# Varying a minibinder against an Aquiluna methyltransferase

The target is methylated-DNA--[protein]-cysteine S-methyltransferase from an unclassified Aquiluna.

Target sequence: MTELSSLKLIKSPIGKISIGATQAGVARIEILPPGSVRIEFSDSAKAHRFALDAADQLSEFFEGSRKGFSVPLDIAGTAFQLAVWAQIAKLDFGEQSTYAELALAVGNPRAVRAVGGAVGANPLPLLVGCHRILGAERRITGYSGGEGLVTKRWLLAFEQIEFKE

Starting binder: MSLKERVKKFEEEEYRVILPEELKKGQMFFLLAKDDNTVEMEKASKDPSKPGKSIKKPYKALKFDEKKNRLLVEDEKGKKYTLKFKKE

The predicted pose of the binder on its target:
């Protein structure tokens, strides 16, 4: 992962969100646990602009006036990870898929466990909507960000996506 | 005031942590009090196959300077750093 040149923090209904950017785009999103004291910096005006633009779009998203994102992304990963994240990125606000459907979509229907690993390695939660991925029969499964399943349940409810516990 | 209470107050009052150069700013996202003697700072994993993963680095809290809002910490190798807490 390229070193971040800007780190900007915003508040949200799911906690504080740290937005990390490089000179190529937004490269990291971290949903912070409660009680976290923030770290912020700006070593590049270009990277800082990407972080600020993402901060604005995320604020609009949580206010309900935005359902998609257009900030440039600096996504790094293996070819398999990038393929999985590209399929996730096709899901619009309020849409959902399953790990099995993602495995089929990337051309390897037997790789459901590996798909789950790629979903959990997503460096850009919210911007790449990995919270929209459910298990078999639309059962909620793990979430790597924030407060785990608490955060995922909130996001699913916010987008009006039905799921089973 | 315990360490956990101090850190919670800093969070609630919207302070930020200023890291010394040696702690490689830009790789750490936030600071938490793990208990009354330890803070953790979370950073991106250096494993290129796990770009969204984070790791926790513990630091022993040695001394808090209430007048300057500075926390002296020690890493697992015994190296000491001063963390500064500032309000924007």
């Amino acid at each position: 992962m390229t070193e971040l040149s800007s780190l900007k923090l915003i508040k949200s209904p799911i906690g504080k969100i740290s937005i990390g950017a490089t000179q190529a785009g937004v490269a990291r999103i971290e949903i912070l646990p409660p009680g976290s004291v923030r770290i912020e910096f700006s070593d590049s005006a270009k990277a800082h602009r990407f972080a600020l633009d993402a901060a604005d779009q995320l604020s609009e998203f949580f206010e309900g006036s935005r359902k998609g994102f257009s900030v440039p992304l600096d996504i790094a990963g293996t070819a398999f990870q990038l393929a999985v994240w590209a399929q996730i990125a096709k899901l619009d606000f309020g849409e959902q898929s399953t790990y099995a459907e993602l495995a089929l979509a990337v051309g390897n229907p037997r790789a459901v466990r590996a798909v789950g690993g790629a979903v959990g390695a997503n460096p850009l939660p919210l911007l790449v909507g990995c919270h929209r991925i459910l298990g078999a029969e639309r059962r909620i499964t793990g979430y790597s960000g924030g407060e785990g399943l608490v955060t995922k349940r909130w996001l699913l409810a916010f987008e009006q996506i039905e799921f089973k516990e | 005031m315990s360490l956990k209470e101090r850190v919670k107050k800093f969070e609630e009052e919207e302070y930020r942590v200023i890291l010394p150069e040696e702690l490689k700013k830009g790789q750490m996202f936030f600071l938490l009090a793990k208990d009354d003697n330890t803070v953790e700072m979370e950073k991106a994993s250096k494993d290129p196959s796990k770009p969204g993963k984070s790791i926790k680095k513990p630091y022993k809290a040695l001394k808090f300077d209430e007048k300057k809002n500075r926390l002296l910490v020690e890493d697992e190798k015994g190296k000491k750093y001063t963390l500064k807490f500032k309000k924007e």

Nothing here has been measured: all structures and effects on binding are computed predictions.

## Step 1: K25R + S49E + G52D

Binder K25 has no lasting contact. The S49 backbone hydrogen-bonds to target Q81, and the G52 backbone to target R28 and A121. The variant is predicted to bind far less strongly than the starting design.

No reliable pose emerges. Glycine permits backbone shapes that aspartate disfavors, so G52D may distort its loop, although the three changes cannot be separated.

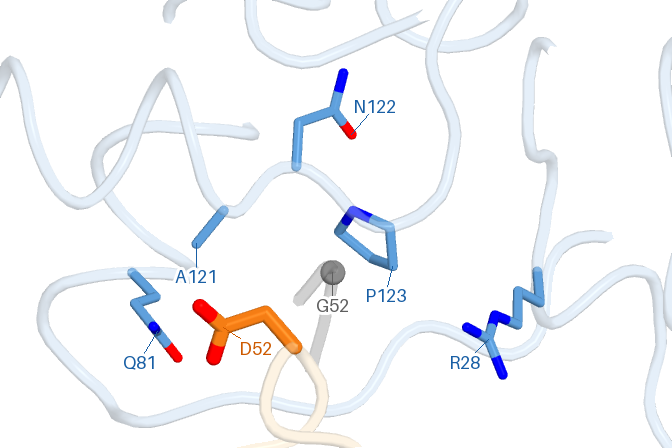
G52D near target R28, Q81 and A121, with the old side chain gray, the new one orange and target residues blue. In every panel, a dashed line is a polar contact in that particular model; the text goes by what most predictions agree on, which may be fewer bonds.

## Step 2: E14M + F30H + L31A

Binder E14 forms salt bridges with target K11 and R38. F30 rests on target L32, P33 and S36, and L31 pairs its backbone with target V37. The sequence containing these changes is expected to bind much more loosely.

The model cannot place it with confidence. Losing a charge and two sizeable nonpolar side chains plausibly weakens both attraction and packing.

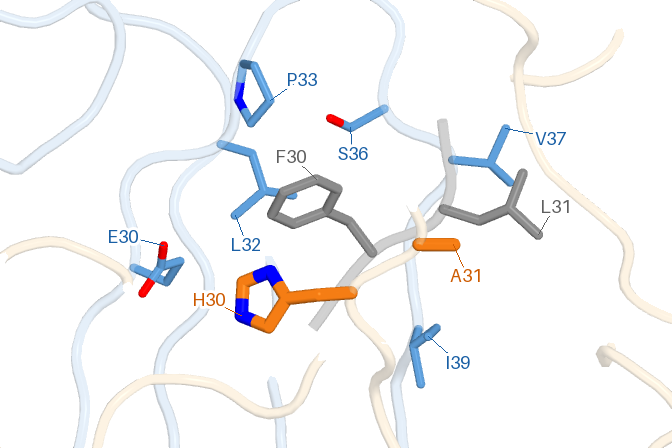
F30H + L31A beside target L32, P33, S36 and V37.

## Step 3: Y15E + Q27L + K53H

Binder Y15 grazes target V37 and R38, Q27 grazes the target's N-terminus, and the K53 backbone bonds to target R28. Modelled with the target, the variant appears to be a far weaker binder.

Its position is uncertain, and these few contacts do not explain so large a loss.

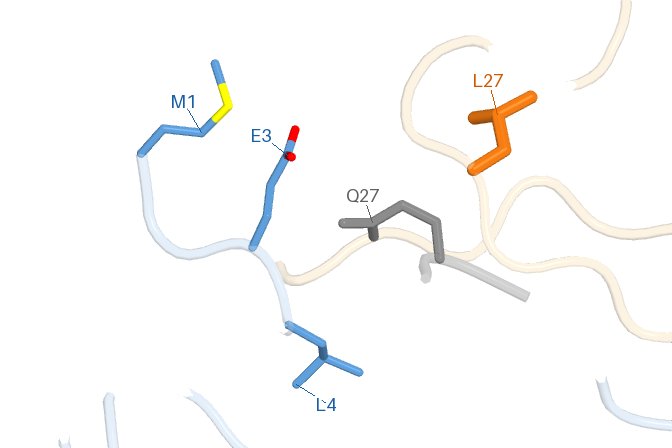
Q27L beside target M1, E3 and L4.

## Step 4: V17A + A44M + S54F

Binder V17 lies against target V37 and I39 and pairs its backbone with target R38. A44 lightly touches target M1 and R28, and S54 hydrogen-bonds to target R28 and E30. Set against the working design, the variant shows greatly inferior predicted binding.

No dependable complex results. Alanine probably covers the nonpolar patch poorly, while the two bulky replacements may crowd target R28.

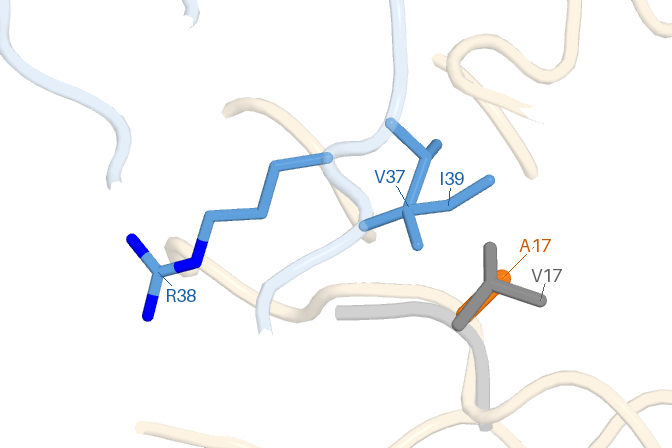
V17A beside target V37, R38 and I39.

## Step 5: F29M + F30A + L31F

These changes fall in the binder's second strand, where F29 contacts target L7, R28 and E30, F30 covers target L32, P33 and S36, and L31 pairs with target V37. With all three installed, the binder is predicted to be markedly inferior.

The pose is unresolved. Removing two rings and adding one further along may spoil the strand's fit.

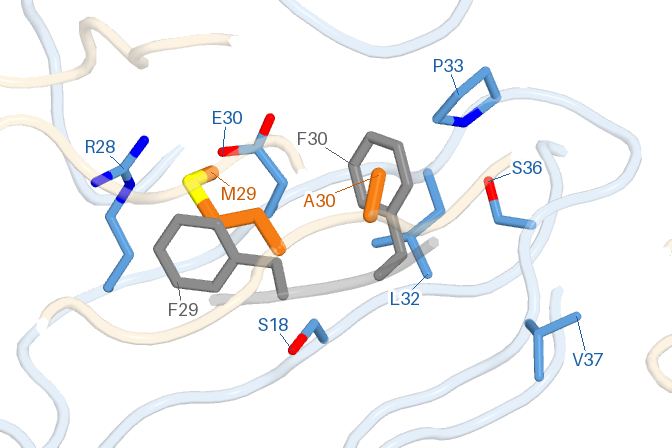
F29M + F30A near target R28, E30, L32 and P33.

## Step 6: E11Q + E14Q + S54Y

Binder E11 forms a salt bridge with target K16, E14 with target K11 and R38, and S54 bonds to target R28 and E30. In the model, this variant seems to bind far less strongly.

No convincing arrangement is found. Glutamine keeps glutamate's shape but lacks the charge that suits this basic patch. Crowding by tyrosine at 54 could also be responsible.

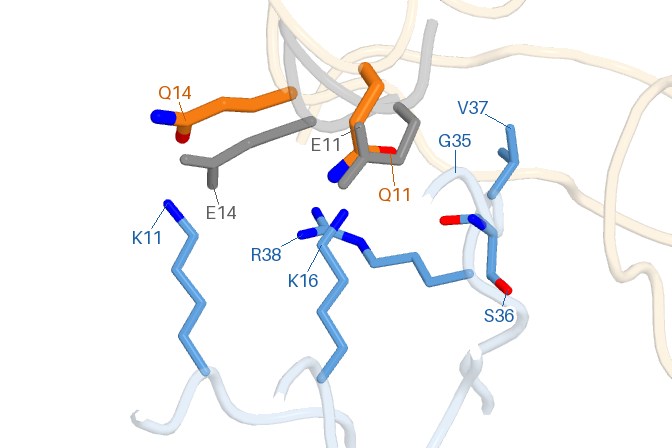
E11Q + E14Q near target K11, K16 and R38.

## Step 7: M28F + F29L + S54T

Binder M28 only skims target L7 and I39. F29 lies on target L7, R28 and E30, and S54 bonds to the last two. The sequence containing these changes is predicted to bind more tightly and becomes the working design.

F28 now presses on target I39, while L29 contacts target F41 and pairs its backbone with target I39. Binder R16 gains a salt bridge, and V17 a backbone bond, with target E40. Better nonpolar fit and longer strand pairing may outweigh the lost hydrogen bonds at 54 and the lost bridge from binder E14 to target R38.

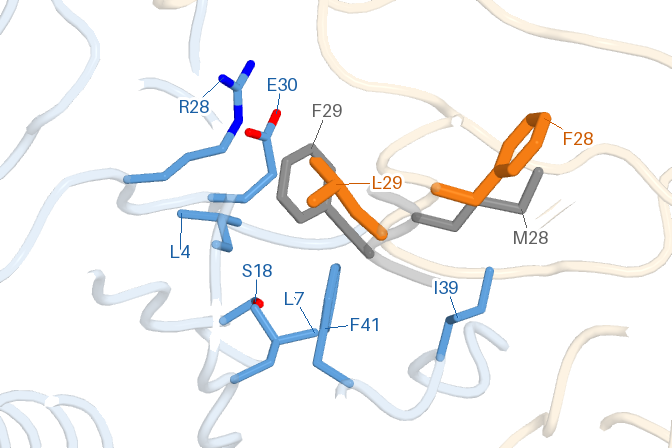
F29L + M28F near target L7, R28, I39 and F41.

## Step 8: V17N + Q27T + L32S

In the working design, V17 covers target V37 and I39, Q27 touches target E3 and bonds to the backbone of target L4, and L32 meets target G35. The modelled variant appears to be a much weaker binder.

It has no trustworthy pose. Two nonpolar contacts become polar, and threonine may be too short to reach the target backbone.

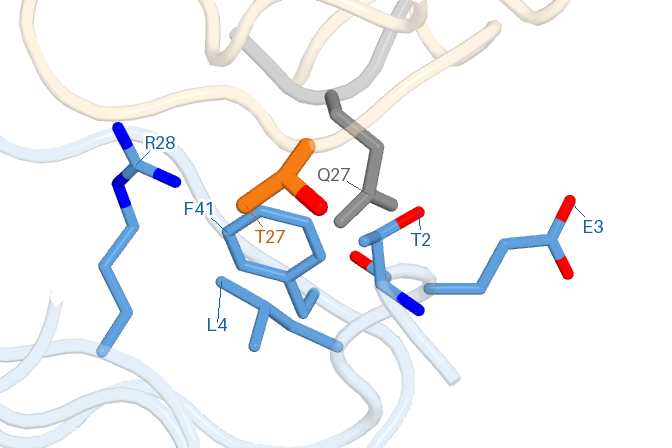
Q27T near target E3, L4 and F41.

## Step 9: Q27N + L29M + F30E

Binder Q27 bonds to target L4, L29 contacts target I39 and F41, and F30 lies on target L32, S36 and R38. Against the working design, the variant's computed binding is inferior.

N27 loses the hydrogen bond, and M29 meets target L7 and R28. The new glutamate bonds to target S18 and bridges to target R28, but sits near the like charge of target E30. That repulsion may contribute, as may the loss of binder loop contacts with target Q81, W85 and P123.

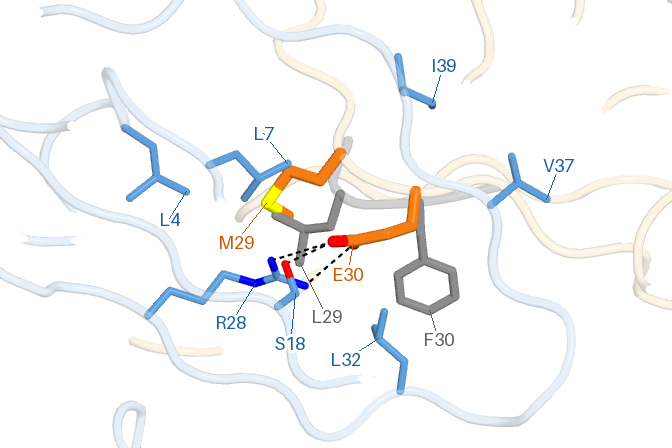
F30E + L29M near target L7, S18, R28 and L32.

## Step 10: Q27F + L29A + A44G

Binder Q27 bonds to target L4, L29 rests on target F41, and A44 on target R28. With these changes installed, the binder is expected to be far inferior.

F27 touches target E3 without the hydrogen bond, A29 retains only backbone pairing, and G44 loses contact. Binder G52 also releases target A121. Backbone pairing apparently needs support from well-fitted side chains.

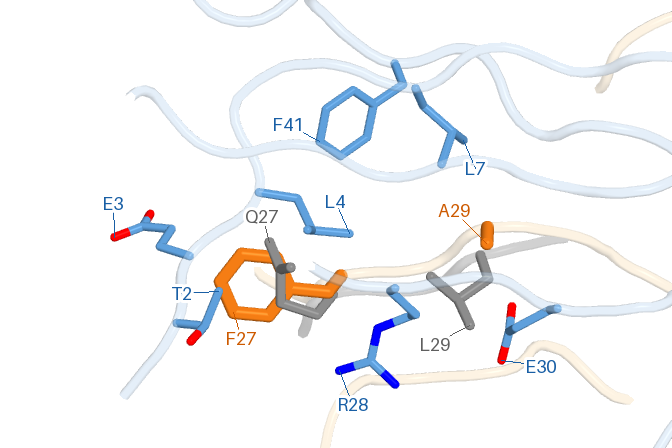
L29A + Q27F near target E3, L4, L7 and F41.

## Step 11: R16K + Q27Y + P51D

Binder R16 bridges to target E40, Q27 bonds to target L4, and P51 sits against target W85 and P123. This variant is predicted to bind far less strongly.

The model finds no secure placement. Aspartate is a poor substitute for a rigid, nonpolar proline beside tryptophan, which offers one possible cause.

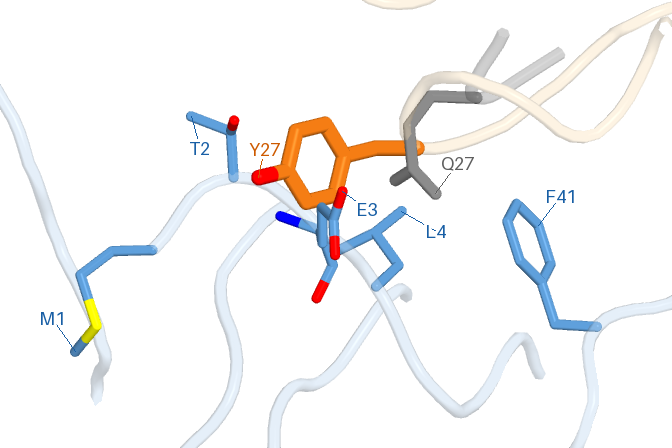
Q27Y near target M1, E3 and L4.

## Step 12: L31M + S49T + E88M

Binder L31 and S49 bond through their backbones to target V37 and Q81, respectively, and E88 bridges to target R38. The sequence containing these changes binds with essentially unchanged predicted tightness, and the working design stays.

Both backbone bonds survive, and T49 adds contact with target T78. The terminal salt bridge and binder F85's contact with target V37 disappear, suggesting that they are dispensable or offset.

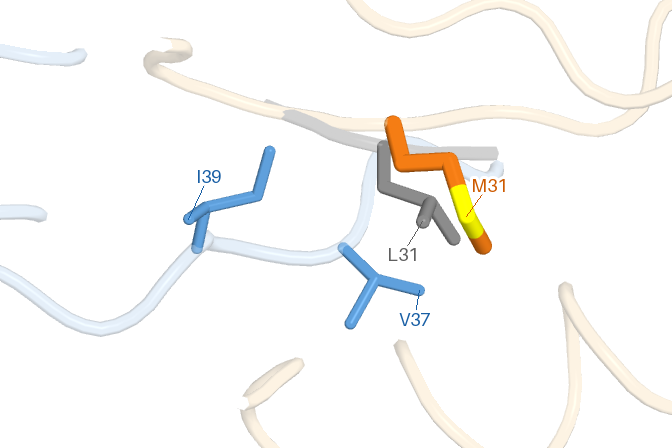
L31M beside target V37 and I39.

## Step 13: L29V + L32T + G52E

Binder L29 contacts target I39 and F41, L32 meets target G35, and G52 pairs with the backbone of target A121. Modelled in the complex, the variant looks a far weaker binder.

V29 keeps its contacts, and T32 shifts to target S36. E52 loses the backbone bond, and neighboring binder residues let go of target Q81, W85 and P123. As in step 1, replacing glycine may disturb this loop.

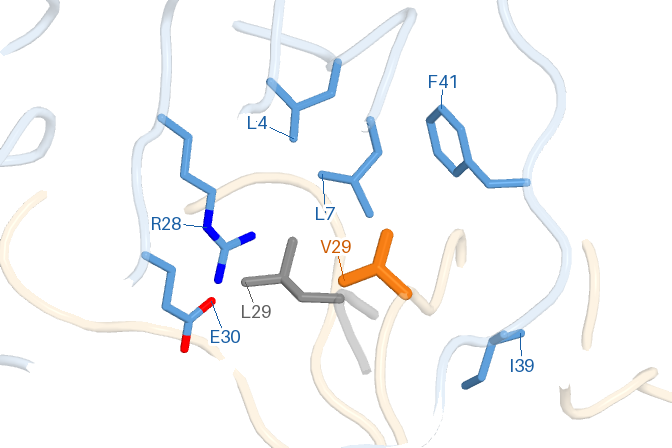
L29V near target L7, I39 and F41.

## Step 14: L32I + M41L + K53E

Binder L32 meets target G35, M41 rests on target I39, and K53 brushes target R28 and G120. Compared with the working design, the variant has superior predicted binding, and all three changes are carried forward.

I32 covers target P33 as well as G35, and binder L31 now packs against target V37. L41 draws back from target I39, and the bonds to target E40 vanish. E53 bonds to target R28 through its backbone. Closer nonpolar packing and a more suitable charge near that arginine may both help.

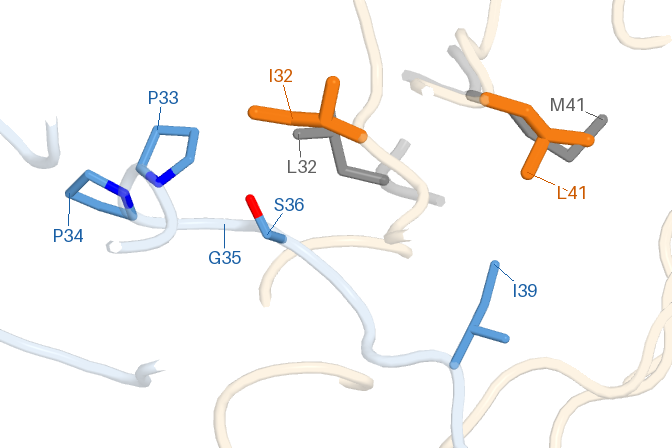
L32I + M41L near target P33, G35 and I39.

## Step 15: G26E + F30Y + A44P

Binder G26 has no lasting contact, F30 covers target L32, P33 and S36, and A44 touches target R28. With these changes installed, the binder is predicted to be about equivalent, so they are not kept.

E26 remains clear of the target, and P44 keeps alanine's contact. Y30 hydrogen-bonds to target S18 and touches target L9, L32 and R38. Losses elsewhere, including binder Q27's bond to target L4, may cancel these gains.

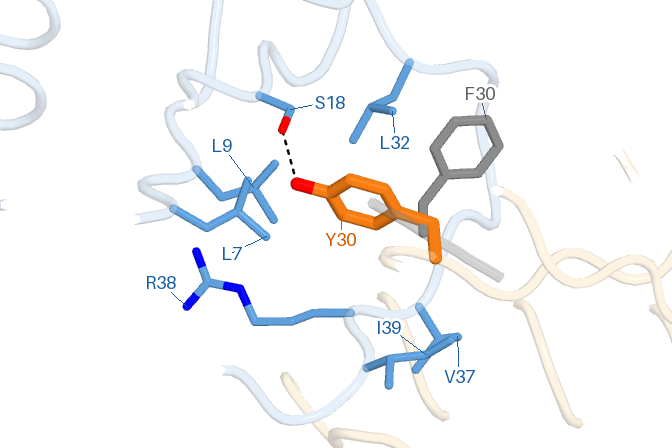
F30Y near target L9, S18, L32 and R38.

## Step 16: F30Y + E42S + T54S

Binder F30 covers target L32, P33 and S36, E42 has no stable contact, and T54 skims target R28 and E30. The variant seems, by prediction, to bind about as strongly, and the working design stands.

Y30 keeps phenylalanine's contacts, and S42 grazes target E30. S54 regains its hydrogen bonds without evident benefit, perhaps because water satisfies these groups equally well.

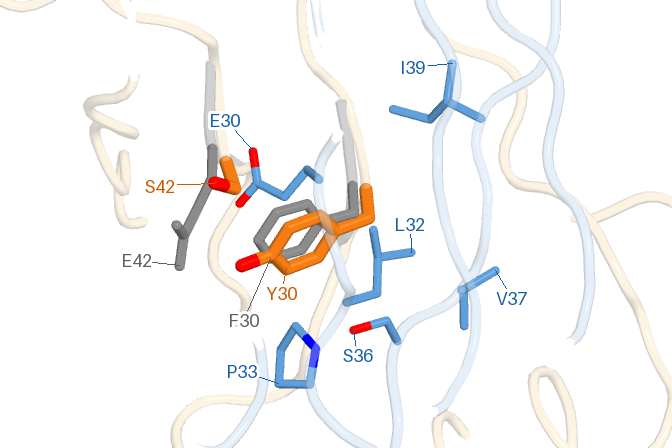
F30Y + E42S near target E30, L32, P33 and S36.

## Step 17: V17E + Q27E + F85D

Binder V17 and F85 both rest on target V37, and Q27 contacts target E3 and L4. The sequence containing these changes is expected to bind much more loosely.

No credible pose remains. Two acids replace the cover on a nonpolar patch, and the third may be repelled by target E3.

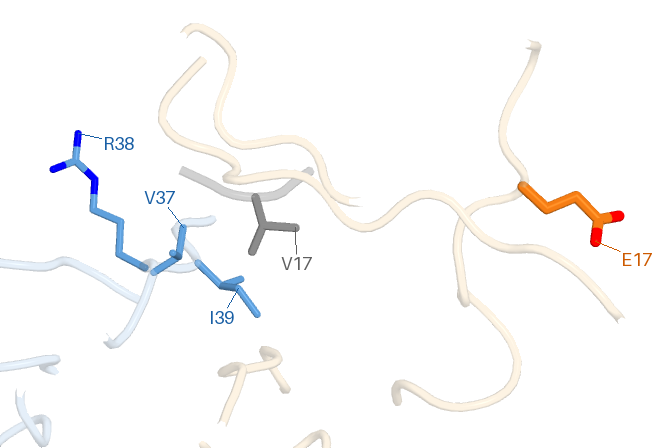
V17E beside target V37, R38 and I39.

## What the predictions favor

The best design is that of step 14, carrying M28F + F29L + L32I + M41L + K53E + S54T. It has a confidently modelled interface and is predicted to bind far better than the start.

Final binder: MSLKERVKKFEEEEYRVILPEELKKGQFLFLIAKDDNTVELEKASKDPSKPGETIKKPYKALKFDEKKNRLLVEDEKGKKYTLKFKKE

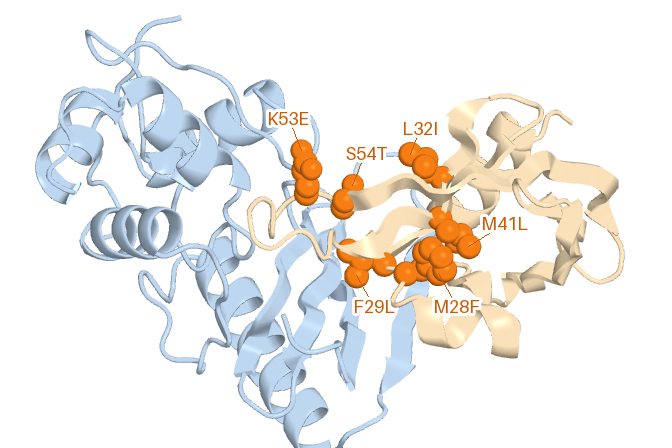
The final complex, with the target pale blue, the binder pale orange and side chains that differ from the start as orange spheres.

Because changes were made in groups, the preferences at single positions are inferences. The predictions favor backbone pairing with target V37 and R38, supported by nonpolar binder residues V17, L19, L31 and F85 over target V37 and I39. They favor leucine at binder position 29 against target L7 and R28, phenylalanine or tyrosine at 30 over target L32, and isoleucine at 32 against target P33 and G35.

Around this core, they favor acids at binder positions 11 and 14, facing target K16 and K11, and glutamine at 27 to reach the backbone of target L4. The binder loop does best with P51 against target W85, G52 paired with target A121, and E53 near target R28. Serine or threonine serves at 49 and 54.

The changes to avoid are those seen only in variants with weaker predicted binding: small or polar replacements at binder positions 17, 30 and 32, aromatic rings at 54, acids at 51 or 52, and every replacement tried for Q27.